Designing a minibinder for Sigma-70 region 2

The target is Sigma-70 region 2 from Leptospira ellinghausenii: MYSALLLLESSSLIHLNRIYAIYKAYGNEEALRELGMLDFPKSCYYFSLLGELYSKLDPMKSKEYYTQAISYVTSPHEINSIQNRMKKLL

The starting binder has 83 residues: MRKSFELTELEQKLLEELIKELKKNSPEEKLEEIFEKVFDQIPYERLGKFAVYVLDRILKEKFLSPEQAVYLFTFFEAYFDKS

A model of the two together, with the target as the first chain:
């Protein structure tokens, strides 16, 4: 049972990866549409992606999502990565 | 309406090289070597679409472990942030 949950998380991370690539290739509107097509477990990766997608559209909302991402992090490396992204919002 | 995306011969070669090493569960150093080629040899404006193509292929074939999925996410993220 726990292995099935890990497999679901792996697929979810690959899908988030793909949406990030769509963002870079086609813009935030396309990426947000793709993100809305699937139910994603909440994670630092999910909220970090939302932070990035809103970074130009709504910097305040982007900051809120990055803050949520930090609440899911257990590693200082991940926190630093997210904080660096928040600094780029301006 | 998005236009269909076709890989160049170089991009197809890099895709197959990357997929081969991922399926072999190759060490990070080998994967980093291939990603450096991708960054150096694929035009900036095509990199995003190439990445979508790679990830679509991975999702269709479902061969990545959770650890590899996290690695790919952090690598693509860092790669796109290099500018």
């Amino acid at each position: 049972m726990y292995s099935a949950l890990l497999l679901l998380e792996s697929s979810s991370l690959i899908h988030l990866n793909r949406i990030y690539a769509i963002y870079k290739a086609y813009g935030n509107e396309e990426a947000l549409r793709e993100l809305g097509m699937l139910d994603f477990p909440k994670s630092c990766y999910y909220f970090s992606l939302l932070g990035e997608l809103y970074s130009k559209l709504d910097p305040m909302k982007s900051k809120e999502y990055y803050t949520q991402a930090i609440s899911y992090v257990t590693s200082p490396h991940e926190i630093n990565s997210i904080q660096n992204r928040m600094k780029k919002l301006l | 309406m998005r236009k269909s995306f076709e890989l160049t011969e170089l991009e197809q070669k890099l895709l197959e090289e990357l997929i081969k090493e991922l399926k072999k569960n190759s060490p990070e150093e080998k994967l980093e070597e291939i990603f450096e080629k991708v960054f150096d040899q694929i035009p900036y404006e095509r990199l995003g679409k190439f990445a979508v193509y790679v990830l679509d292929r991975i999702l269709k074939e479902k061969f990545l472990s959770p650890e590899q999925a996290v690695y790919l996410f952090t690598f693509f993220e860092a790669y796109f942030d290099k500018s």

The site is helical. Binder helix 3 lies against target I14, H15, N17, R18, A21, I22 and Y26, while helix 4 meets target S10, L13, I14, N17, Y20, K24 and R85. All structures and outcomes here come from computer prediction, not experiment.

Each design modifies the running best, initially the starting binder, and its replacements carry forward only where stated. Replaced residues belong to the binder, and the residues they touch belong to the target.

1. Loop residue R2 touches Y26 and forms a salt bridge with E30, while F80 in helix 4 rests on Y20 and K24. Is R2L+F80M predicted to be the better binder? Result: No, predicted comparable. L2 lies against I22, Y26 and E30, M80 adds A21, and binder D81 pairs with K24 but approaches the like-charged E52. Gains and losses may cancel.

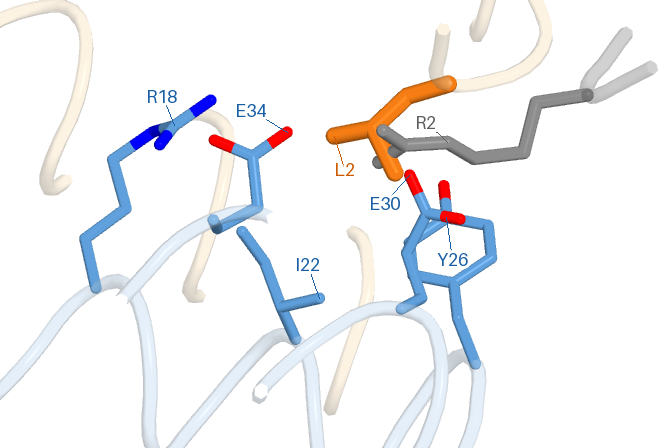
R2L near target I22, Y26 and E30, with the old binder overlaid on the new pose, the old side chain gray, the new one orange and target residues blue. Here and below, any dashes link polar atoms that lie close in one sampled model; the text counts only contacts that most of the models share.

2. L55 in helix 3 rests on N17 and R18, and L72 in helix 4 has no lasting contact. True or false: L55V+L72A would favor binding in the model. Result: False; predicted binding is about the same. V55 keeps both partners and adds I14, while A72 grazes N17. A smaller nonpolar side chain seems adequate at 55.

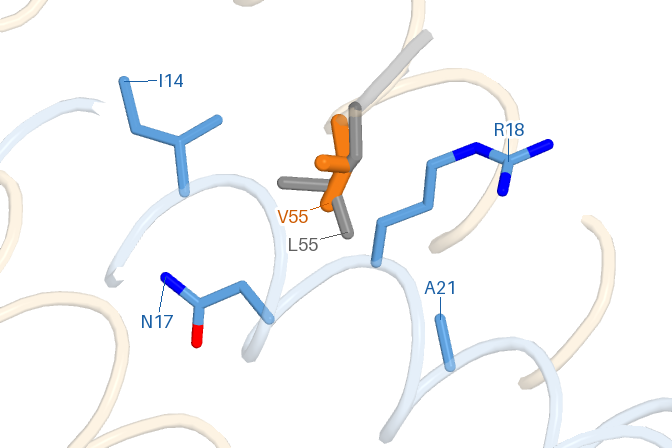
L55V beside target I14, N17, R18 and A21.

3. V52 in helix 3 sits against A21 and I22. Does V52T make the modelled binder stickier? Result: No, it is predicted to be less sticky. No reliable pose emerges. Threonine is shaped like valine but swaps a methyl for a hydroxyl, which probably lacks a hydrogen-bond partner on this nonpolar patch.

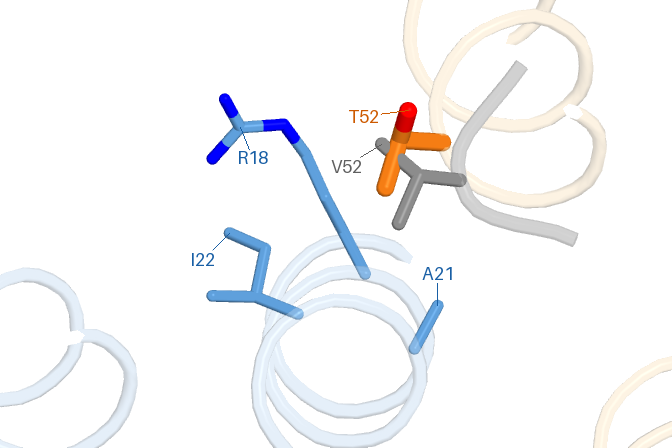
V52T beside target R18, A21 and I22.

4. Loop residue R2 touches Y26 and pairs with E30. Good or bad for predicted binding: R2L alone? Result: Neither good nor bad. L2 again meets I22, Y26 and E30, so nonpolar contact may make up for the salt bridge, or the position may matter little.

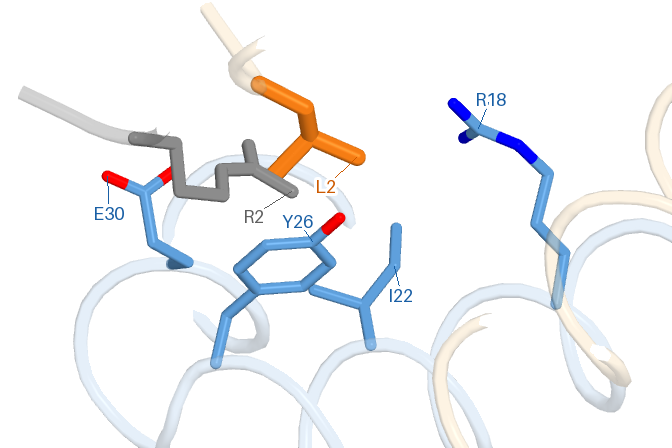
R2L near target I22, Y26 and E30, with the old binder overlaid on the new pose.

5. In helix 3, G48 grazes A21 and A25, while L59 covers I14 and H15. Is G48A+L59A predicted to bind better? Result: No, predicted comparable. A48 settles against K24 and A25, while A59 only brushes I14 and H15. The added methyl may offset the lost leucine, or neither may be critical.

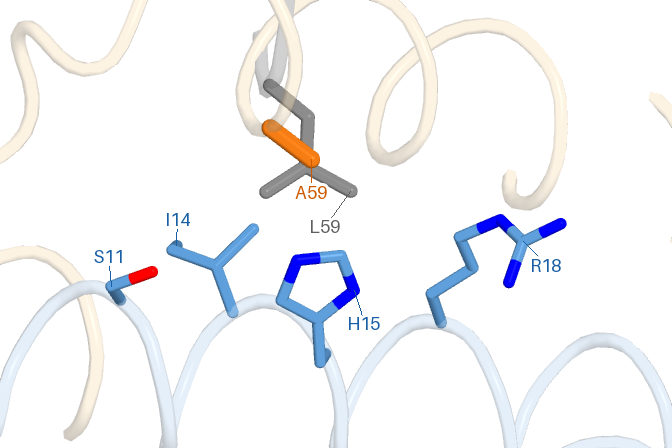
L59A beside target S11, I14, H15 and R18.

6. D56 in helix 3 forms a salt bridge with R18. A69 in helix 4 sits against L13 and I14, with a backbone hydrogen bond to N17. True or false: D56Y+A69Q is expected to favor binding. Result: False; it is predicted to disfavor binding strongly. The pose becomes uncertain. Tyrosine removes the charge pairing and glutamine may crowd a snug spot, but their effects cannot be separated.

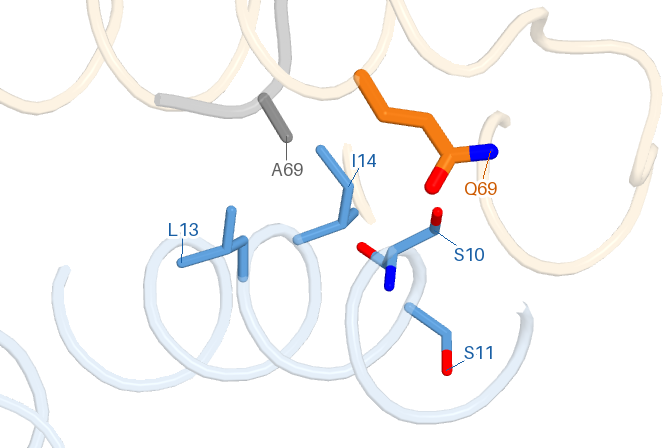
A69Q beside target S10, S11, L13 and I14.

7. L55 in helix 3 lies on N17 and R18. Does L55E make the modelled binder stickier? Result: No, it is predicted to be less sticky. The model finds no dependable pose. Although R18 is positive, position 55 probably needs nonpolar contact with that arginine's carbon chain, and burying a carboxylate is costly.

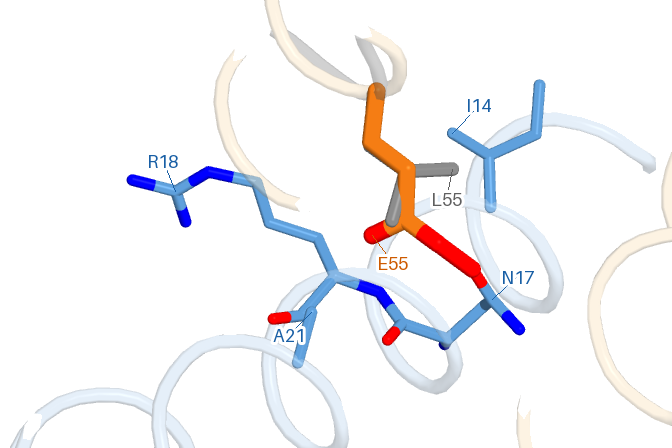
L55E beside target I14, N17, R18 and A21.

8. L59 in helix 3 touches I14 and H15, and F73 in helix 4 touches N17. Good or bad for predicted binding: L59Y+F73Y? Result: Neither. Y59 adds S11, and Y73 reaches L13, L16 and Y45 as well. Hydrogen bonds rearrange, and binder P66 leaves S10. Both positions apparently have room for tyrosine, but broader contact brings no clear gain.

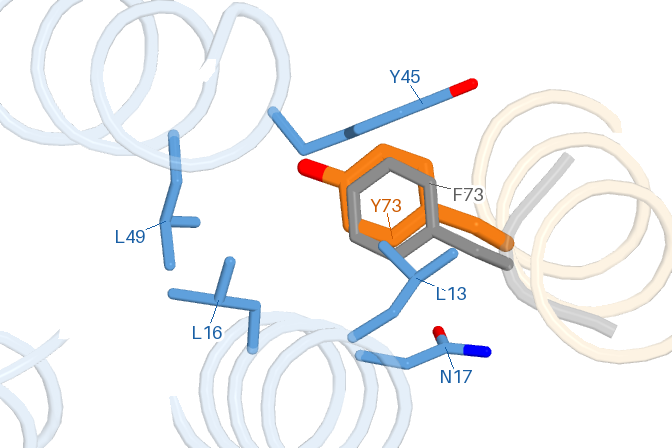
F73Y beside target L13, L16, N17, Y45 and L49.

9. D56 in helix 3 rests against R18 and pairs with its charge. Is D56E predicted to be the better binder? Result: Yes, predicted better, and it becomes the running best. E56 keeps the salt bridge, and its extra methylene may allow a more comfortable geometry. The contacts alone do not explain the gain, since binder I58, P66 and A69 actually lose interactions.

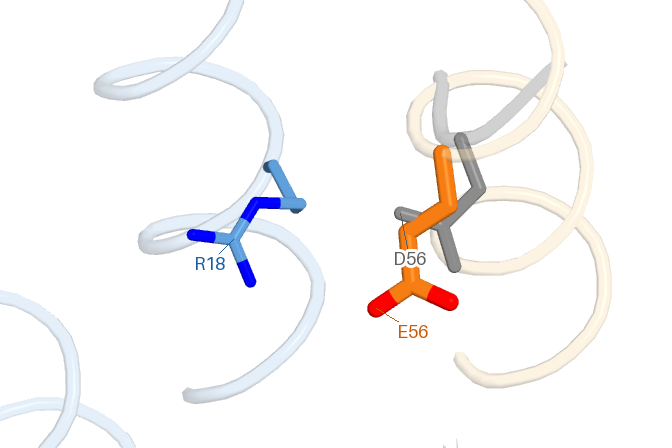
D56E beside target R18.

10. In helix 3, L55 touches N17 and R18, and E56 pairs with R18. In helix 4, A69 meets S10, L13 and I14, and F76 grazes N17 and Y20. True or false: L55Q+E56A+A69G+F76L would favor binding in the model. Result: False; predicted binding is far worse. No trustworthy pose remains. A polar residue at 55, the missing salt bridge and a helix-loosening glycine could each contribute.

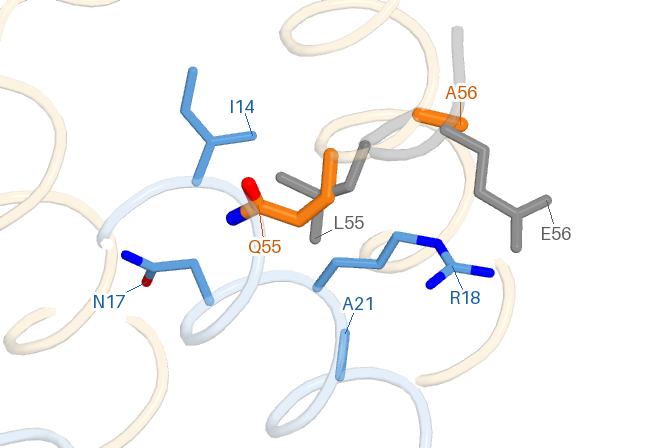
L55Q+E56A beside target I14, N17, R18 and A21.

11. E56 pairs with R18, and loop residue S65 brushes S10. In helix 4, V70 grazes L13 and F73 lies on N17 and Y45. Does E56F+S65D+V70A+F73L make the modelled binder stickier? Result: No, it is predicted to be much less sticky. Its placement is unresolved. Losing the acid at 56 is again a suspect, as is losing the ring at 73, but neither is tested alone.

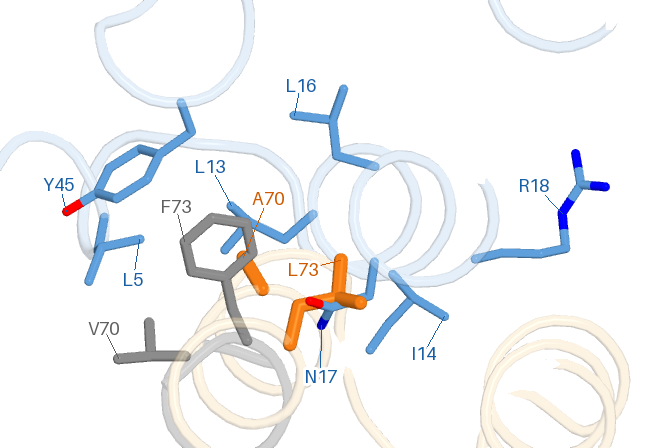
F73L+V70A near target L13, L16, N17 and Y45, with the variant overlaid on the earlier pose.

12. L55 in helix 3 touches N17 and R18, while E77 in helix 4 forms a salt bridge with R85. Good or bad for predicted binding: L55F+E77M? Result: Good, and this is the new running best. F55 extends to I14, and M77 lies against Y20, E52 and R85, with a backbone hydrogen bond to R85. Wider nonpolar coverage plausibly outweighs the lost charge pair, though neither replacement can take sole credit.

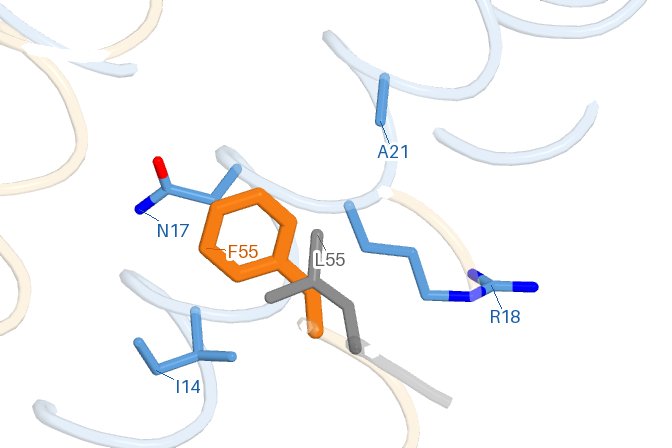
L55F beside target I14, N17, R18 and A21.

13. V70 in helix 4 now touches L13 and Y45. Is V70Q predicted to be the better binder? Result: No, predicted comparable. Q70 rests on Y45 and hydrogen-bonds to it but leaves L13, which looks like an even trade.

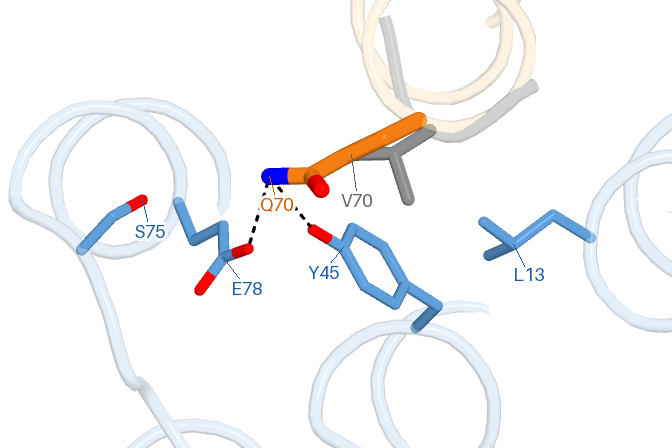
V70Q near target L13, Y45, S75 and E78.

14. Loop residue L64 makes a backbone hydrogen bond to S10. True or false: L64H is expected to favor binding. Result: False; it is predicted to disfavor binding. H64 has no lasting contact and the binder shifts, breaking the E56 salt bridge to R18 and pulling F55 and I58 off I14. Leucine may help hold the loop in a shape that positions both helices.

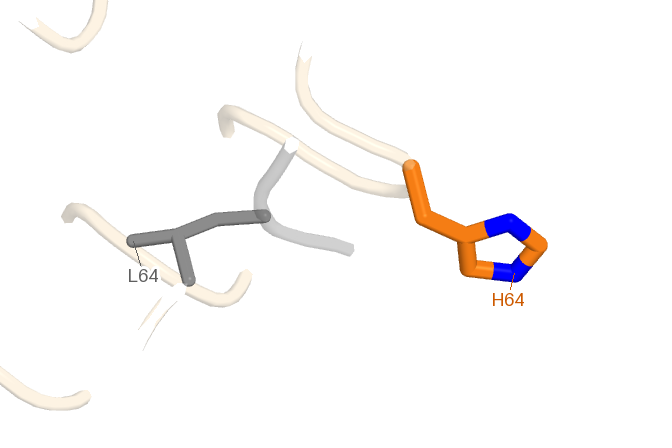
L64H, with the old binder overlaid on the new pose and no target residue near enough to draw.

15. In helix 4, P66 touches S10, V70 meets L13 and Y45, F75 has no lasting contact, and F76 lies on Y20 and A21. Does P66L+V70Q+F75W+F76L make the modelled binder stickier? Result: Yes, it is predicted to be stickier and becomes the running best. L66 adds E9, Q70 keeps L13 and Y45, L76 meets N17 and Y20, and binder M77 reaches L49. W75 makes no steady contact. Since V70Q alone changes little, a better fit at 66 or 76 is a plausible but unproven cause.

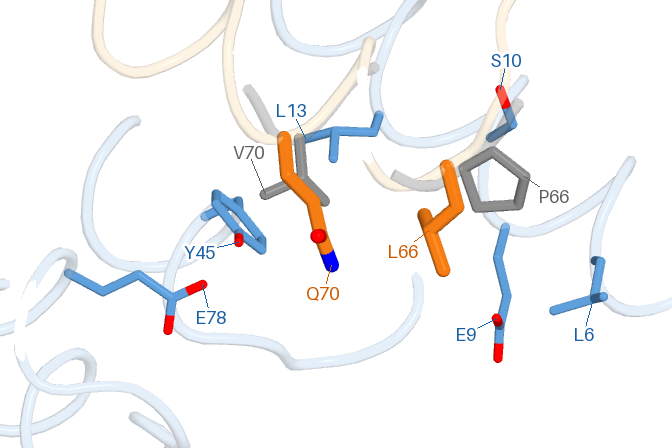
P66L+V70Q near target L6, E9, S10, L13 and Y45.

16. Neither loop residue R2 nor the binder's K24, in helix 1, now touches the target consistently. Good or bad for predicted binding: R2L+K24A? Result: Neither. L2 and A24 also lack lasting contacts, which probably explains the indifference.

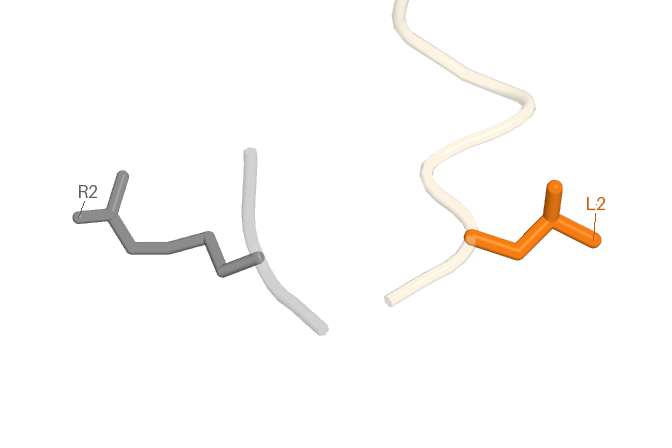
R2L, with the old binder overlaid on the new pose and no target residue near enough to draw.

17. L59 in helix 3 covers S11, I14, H15 and R18. In helix 4, L66 touches E9 and S10, A78 grazes R85, and D81 forms salt bridges with R85 and K88. Is L59P+L66I+A78G+D81A predicted to bind better? Result: No, predicted worse. P59 keeps only I14, I66 trades S10 for L13, G78 still grazes R85, and A81 loses both bridges. Those lost charge pairs and the tendency of proline and glycine to disrupt helices are likely contributors.

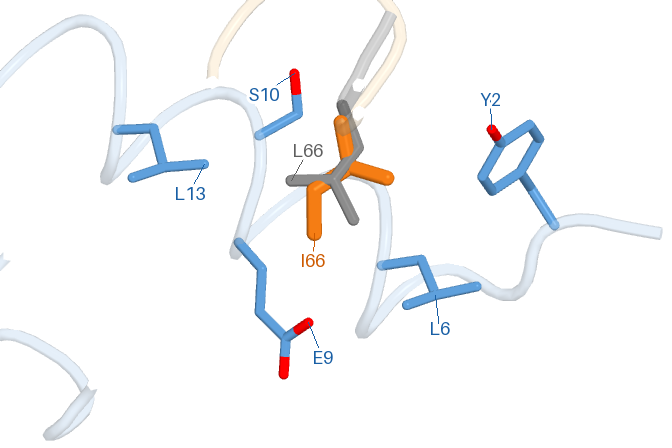
L66I near target L6, E9, S10 and L13.

Design 15 is the overall best, with a confidently modelled interface and predicted binding far better than at the start. It carries L55F+D56E+P66L+V70Q+F75W+F76L+E77M.

Its sequence is: MRKSFELTELEQKLLEELIKELKKNSPEEKLEEIFEKVFDQIPYERLGKFAVYVFERILKEKFLSLEQAQYLFTWLMAYFDKS

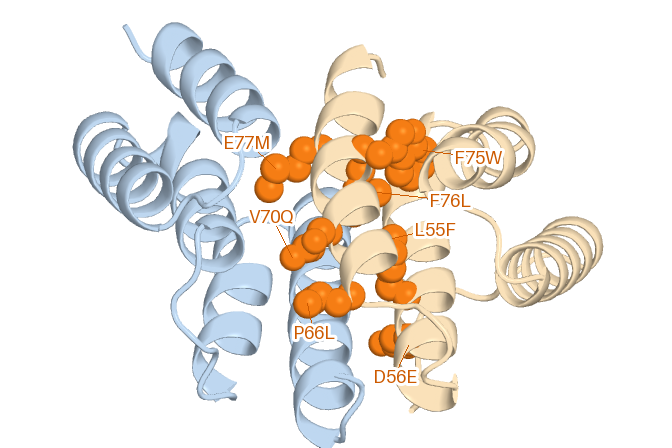
The final complex, with the target pale blue, the binder pale orange and side chains that differ from the start shown as orange spheres.

On binder helix 3, the predictions favor nonpolar side chains at 52 and 55, covering target A21 and I22, and I14, N17 and R18, respectively. Beside them they favor an acid at 56 to pair with target R18, with glutamate ahead of aspartate. Leucine is preferred to histidine at loop position 64.

On helix 4, the favored design has a small alanine at 69 against target L13 and I14, an aromatic ring at 73 near N17 and Y45, and nonpolar residues at 76, 77 and 80 around Y20. Leucine at 66 meets target E9 and S10, and aspartate at 81 pairs with R85 and K88. Evidence for these preferences comes only from combined replacements. Binder positions 2 and 70 are tolerant of the changes tried.

The predictions argue against a hydroxyl at 52 or an acid at 55 and, less directly, against removing the acids at 56 and 81, crowding position 69, or introducing proline or glycine into the contact helices.